The target is the ribonuclease P protein component from Marispirochaeta.

Target sequence: MRKSPTSLSRDERLRRRGDITSLFAAGKSVSGGALRLVYRSNGSDTSRLLVTLRRKFGTAVERNRARRLVKEAYRIQKSNIRSGYDIGFVVYQKSMSYTETAEAMLSLLKRAGLYEN

Starting minibinder sequence: QEEDEGMSLEDLIQMLIDFLNIMVAMENGEMDPGDVDEEEYDEKAAETMLEEAKQRLLRRIRRKARAQQ

The two are predicted to dock like this:
């Protein structure tokens, strides 16, 4: 069984329409081409994740795979990511490996100042 | 005002594009299957929220464009 103790709880997911709207209306952004990070301080001690895709990203299978890879990369690095932020990733590039996804994510988090060593 | 420091005009324009794409995905149920919590969905309130967010982004874009003159 592959269930990980690093699984995201319900409180670690950005799910409310208003919160998602606020993230994109008021947030800051950094891009690496394949992946874009949007982020905003949220006034709590828990960071929340949104994963989304560019328009016309691909098939349902491809979309689900891309979401899983980004969520998994985030889960693995979660203990090194600053608390108190709403964090969104927009995926532009199809067919990234897990390693490519994790490296792109780490680079963006460091550029945004959200990675703690 | 200072919230846009370090962001280019191009970054802000791309954020608007991404924002609009996300709103369409939410309307179509394509975001995160079954996971957008809208306990009381009100179509008019949702449209007002979207318009307000769009106008905020446009103000950020306009402000950044003006500062580059």

All complexes here are modeled, so structures and binding outcomes alike are predictions, not measurements.

## Candidate 1: M23L

Is M23L predicted to improve or worsen binding? Neither; it looks neutral. In the binder's first helix, methionine and leucine both only graze the target's T21, so swapping these hydrophobic side chains changes little. The starting design remains the current lead.

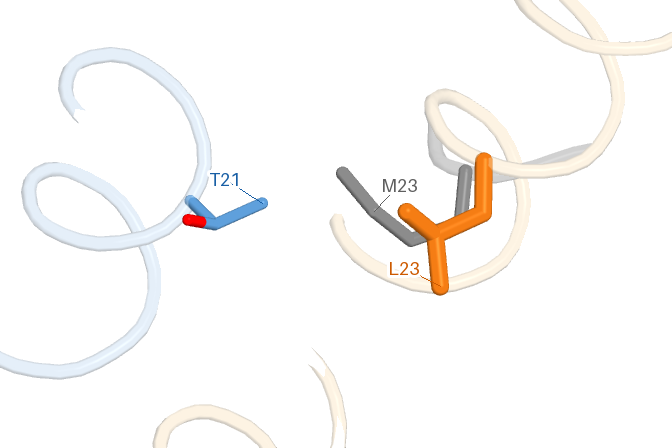
M23L beside the target's T21, with the old side chain gray, the new one orange and target residues blue. These views use one predicted model apiece and draw its polar contacts as dashes; the text counts only contacts that most of the models share.

## Candidate 2: I22V

What is the net effect of I22V? A predicted gain in binding. Valine, also in the first helix, keeps isoleucine's contacts with the target's F24 and T52. Being one carbon smaller, it may let the binder settle better: binder D18 now rests against target Y92, and binder L57 against target F24. The edit is kept.

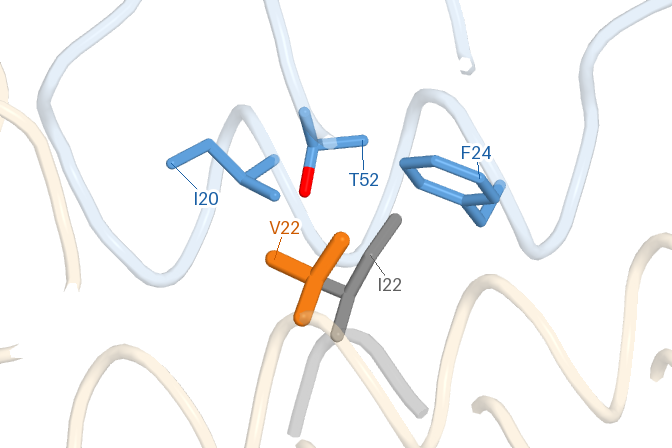
I22V with the target's I20, F24 and T52.

## Candidate 3: N21D+E38P

Does N21D+E38P undermine what the current lead does well? No, it is predicted to build on it. Binder N21 simply leans on the target's R55, whereas negatively charged aspartate adds a salt bridge and a hydrogen bond to its backbone. Loop position 38 makes no lasting contact either way, though proline may stiffen the loop. Both edits carry forward, their contributions unseparated.

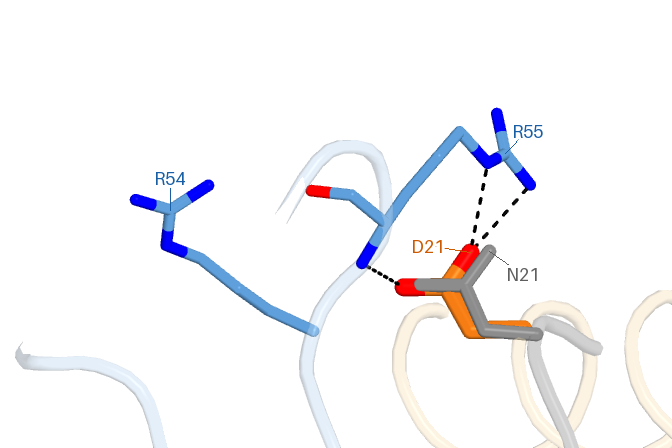
N21D with the target's R54 and R55.

## Candidate 4: G6D+F19L

Can you tell whether G6D+F19L helps or hurts? Predicted binding holds level. Binder loop position 6 stays clear of the target. In the first helix, leucine covers the target's T21 and F24 as phenylalanine does, suggesting that an aromatic ring is unnecessary. Neither edit is adopted here.

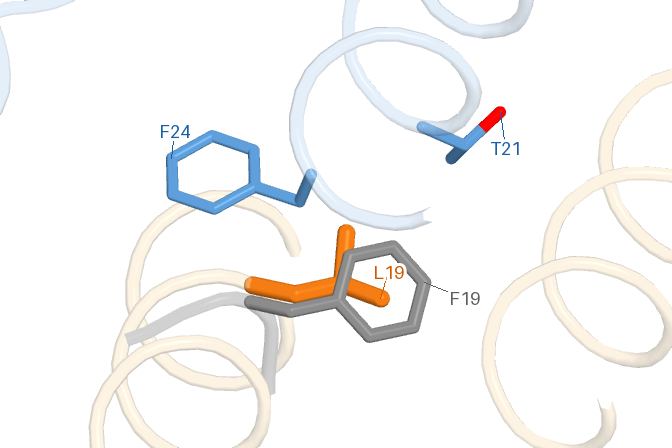
F19L with the target's T21 and F24.

## Candidate 5: G6D+M7I

Where does G6D+M7I leave binding? At a predicted net loss. Binder D6 makes no lasting contact, and I7 lies against the target's K28 as methionine does. However, binder M15 loses the target's F24 and G27, perhaps because the altered loop shifts the first helix. The pair is dropped.

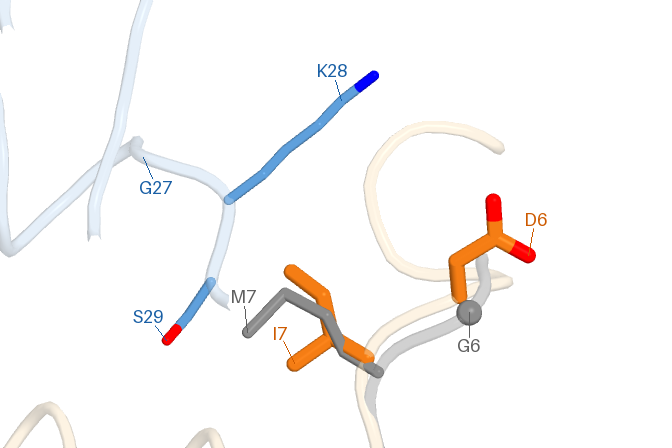
M7I and G6D with the target's G27, K28 and S29.

## Candidate 6: M7S+V36E

Does M7S+V36E weaken the current lead? Yes, according to the prediction. Small, polar serine trades methionine's contact with the target's K28 for a hydrogen bond to the backbone of target S29. Loop position 36 still only brushes target R15, while binder D37 loses its backbone pairing with that arginine. New contacts with target R15 through R17 apparently cannot compensate, and both edits are discarded.

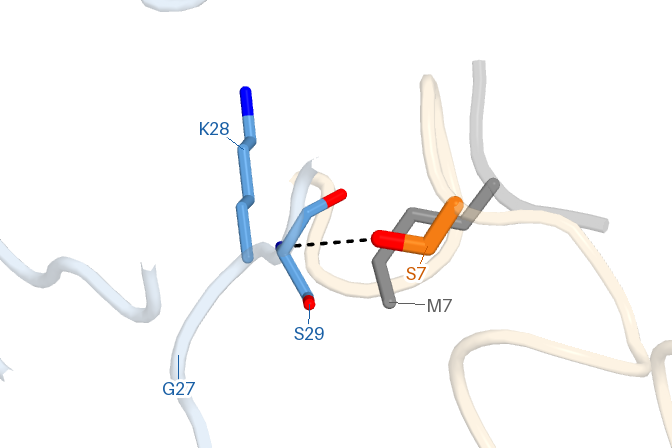
M7S with the target's G27, K28 and S29.

## Candidate 7: E3Q+A53L

Should E3Q+A53L improve or worsen binding? The models say it worsens it greatly. Near the binder's N-terminus, Q3 lies closer to the target's K28 but lacks glutamate's complementary charge. In the second helix, leucine presses on target A25, which alanine only skims. That bulk may wedge the helix away, since binder M49, R56 and L57 lose target G18, A25 and F24, respectively. Neither edit is tested alone or kept.

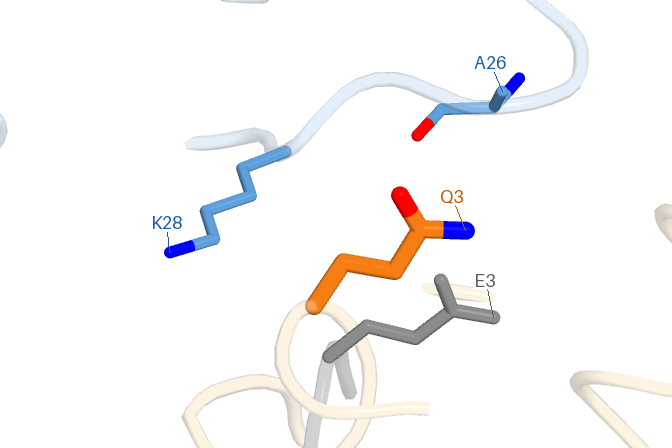
E3Q with the target's A26 and K28.

## Candidate 8: M31E+L50F

What does M31E+L50F do to binding overall? No net effect is predicted. Binder loop residue 31 swaps a faint contact with the target's L50 for faint ones with V51 and R67, forming no salt bridge. The binder's own position 50, in the second helix, stays off the target. The current lead stands.

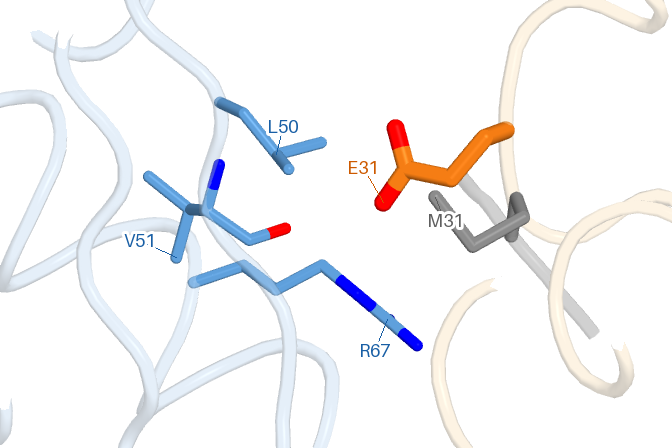
M31E with the target's L50, V51 and R67.

## Candidate 9: L57Y

Does L57Y undercut the current lead? Yes, predicted binding falls sharply. Tyrosine keeps leucine's contacts with the target's F24 and A25 and even hydrogen bonds to the F24 backbone. Yet binder M15 loses target F24 and G27, and binder R56 loses target A25. The ring probably crowds this second-helix site, costing more than its bond returns. Leucine stays.

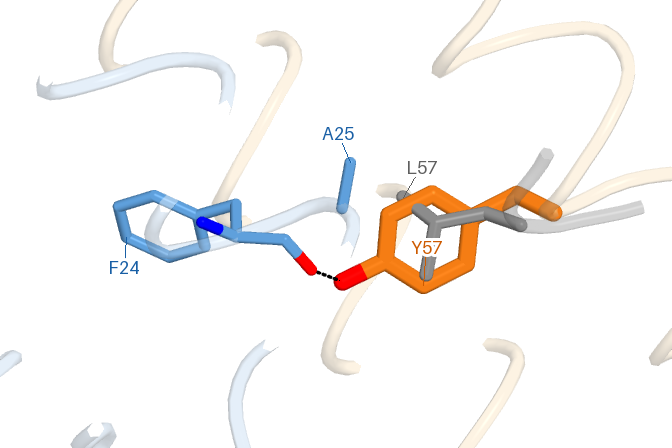
L57Y with the target's F24 and A25.

## Candidate 10: G6D

Does G6D alone make predicted binding better or worse? Neither. Glycine makes no lasting contact, and aspartate merely grazes the target's K28. The edit is left out, but its neutrality points to M7I, alone or in combination, as the likelier problem in candidate 5.

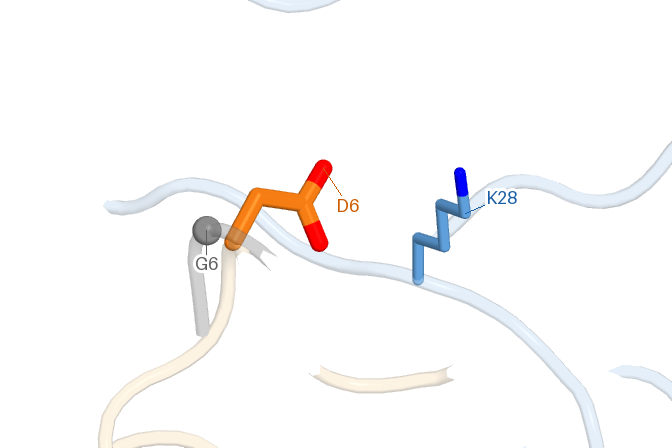
G6D beside the target's K28.

## Candidate 11: F19L+M26Y

What is the net result of F19L+M26Y? Predicted binding improves. Binder L19 again preserves the contacts with the target's T21 and F24. Farther along the first helix, tyrosine lies against target R17 and I20 as methionine does, and adds a hydrogen bond to the backbone of target R15. Since F19L looks neutral in candidate 4, M26Y is the likelier contributor, though it is never tested alone. Both edits join the current lead.

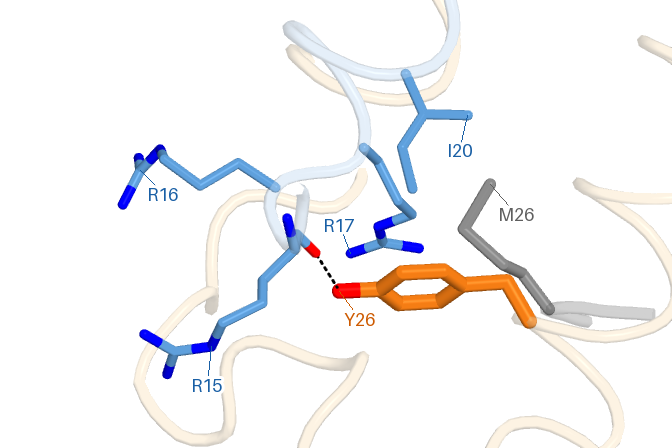
M26Y with the target's R15, R16, R17 and I20.

## Candidate 12: G34D

Does G34D erode what the current lead achieves? No, it keeps pace in the prediction. This binder loop glycine skims the target's R13 and R15. Aspartate rests against R13 without forming a salt bridge, while binder D32 loses one with target R67. The changes may cancel, and glycine stays.

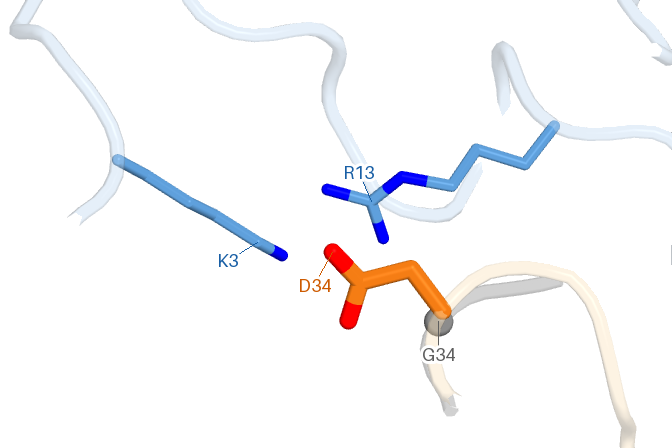
G34D with the target's K3 and R13.

## Candidate 13: V36I

Can you tell whether V36I improves or worsens binding? It is predicted to do neither. This binder loop residue hydrogen bonds to the target's R15 through its own backbone, which valine and isoleucine offer equally. The edit is not kept.

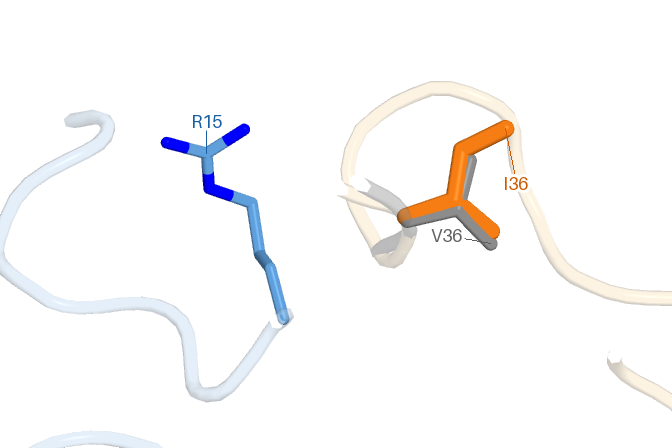
V36I beside the target's R15.

## Candidate 14: P38Y+L57I

How does binding change with P38Y+L57I? The models show no net change. Binder Y38 gives up proline's slight touch on the target's R15, while I57, the same size as leucine, retains target F24 and A25. Binder Y26 loses target R15 and I20, possibly offset by new contacts such as a salt bridge from binder E27 to target R17. The current lead is unchanged.

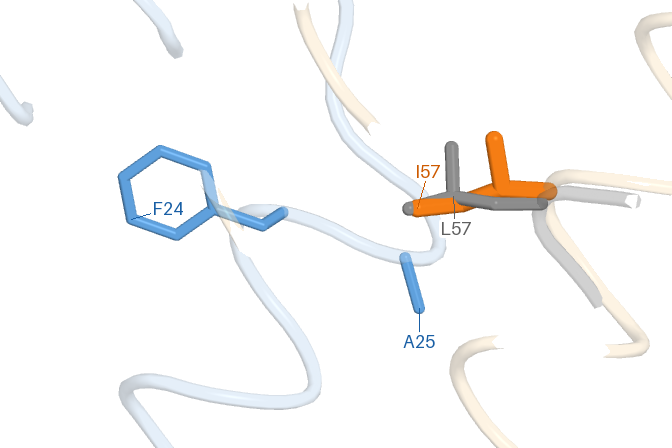
L57I with the target's F24 and A25.

## Candidate 15: D35N+E40D

Does D35N+E40D undermine the current lead's hold on the target? No, it is predicted to strengthen it. Binder loop residue D35 forms a salt bridge with the target's K71. Asparagine instead hydrogen bonds to the backbone of target L14, L49 and V51 and nestles against target L50. Its amide can both donate and accept hydrogen bonds, which likely suits exposed backbone. The shorter D40 keeps glutamate's contacts with target R17, salt bridge included, and adds a hydrogen bond from its own backbone. Both edits are kept and share the credit.

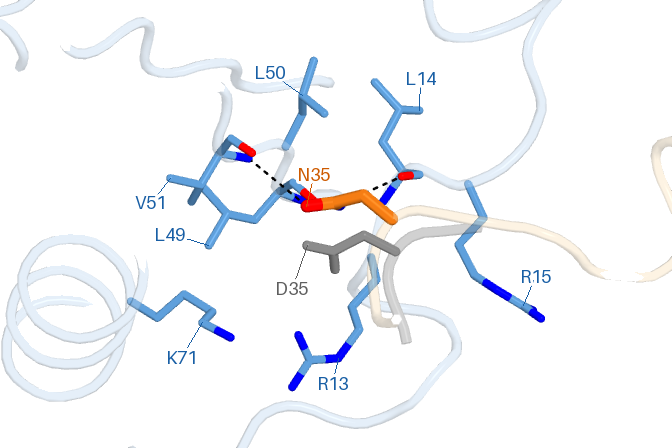
D35N with the target's R13, L14, R15, L49, L50, V51 and K71.

## Candidate 16: D32L+M49P

Is D32L+M49P expected to help or harm binding? It is expected to harm it severely. Binder loop residue D32 touches the target's R67 and forms a salt bridge with target K71; uncharged leucine loses both. Position 49 grazes target G18 and T21 either way, but proline may distort the second helix. Binder Y26, N35 and V36 also lose hydrogen bonds to the target. Either edit could be responsible, and neither is kept.

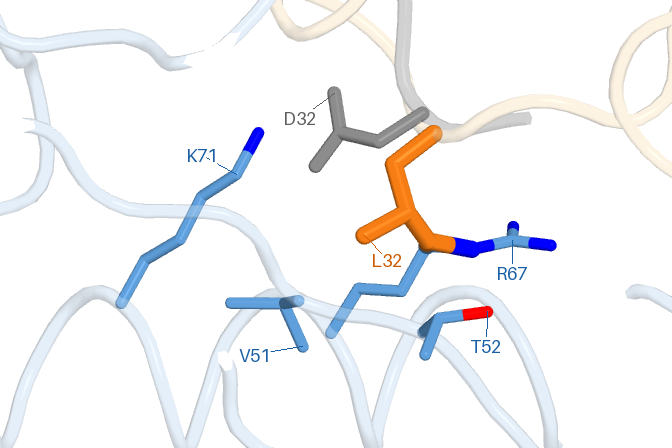
D32L with the target's V51, T52, R67 and K71.

## What this target wants

Candidate 15 is the best design overall, carrying F19L+N21D+I22V+M26Y+D35N+E38P+E40D. It is predicted to bind far better than the starting design, with a confidently modeled interface.

Final sequence: QEEDEGMSLEDLIQMLIDLLDVMVAYENGEMDPGNVDPEDYDEKAAETMLEEAKQRLLRRIRRKARAQQ

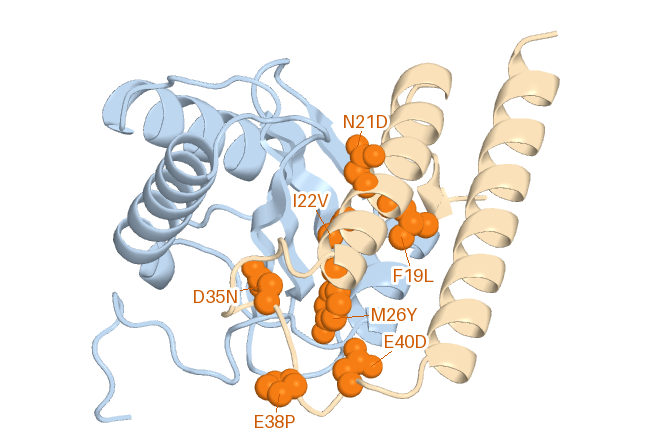
The final complex, with the target pale blue, the binder pale orange and side chains that differ from the start as orange spheres.

The predictions favor modestly sized hydrophobic side chains around the target's F24, supplied by binder M15, L19, V22 and L57. Around this core they favor acidic residues facing the target's positive charges: binder D11 and D18 at R36, D21 at R55, D32 at K71, D37 at R15 and R16, and D40 and E43 at R17. Where target backbone is exposed, they favor hydrogen-bonding partners such as binder Y26 and N35, the latter even at the cost of a salt bridge.

The predictions disfavor tyrosine at binder position 57. Less certainly, because these edits come in pairs, they argue against replacing binder M7, enlarging A53, removing the charge of D32 or putting proline at position 49.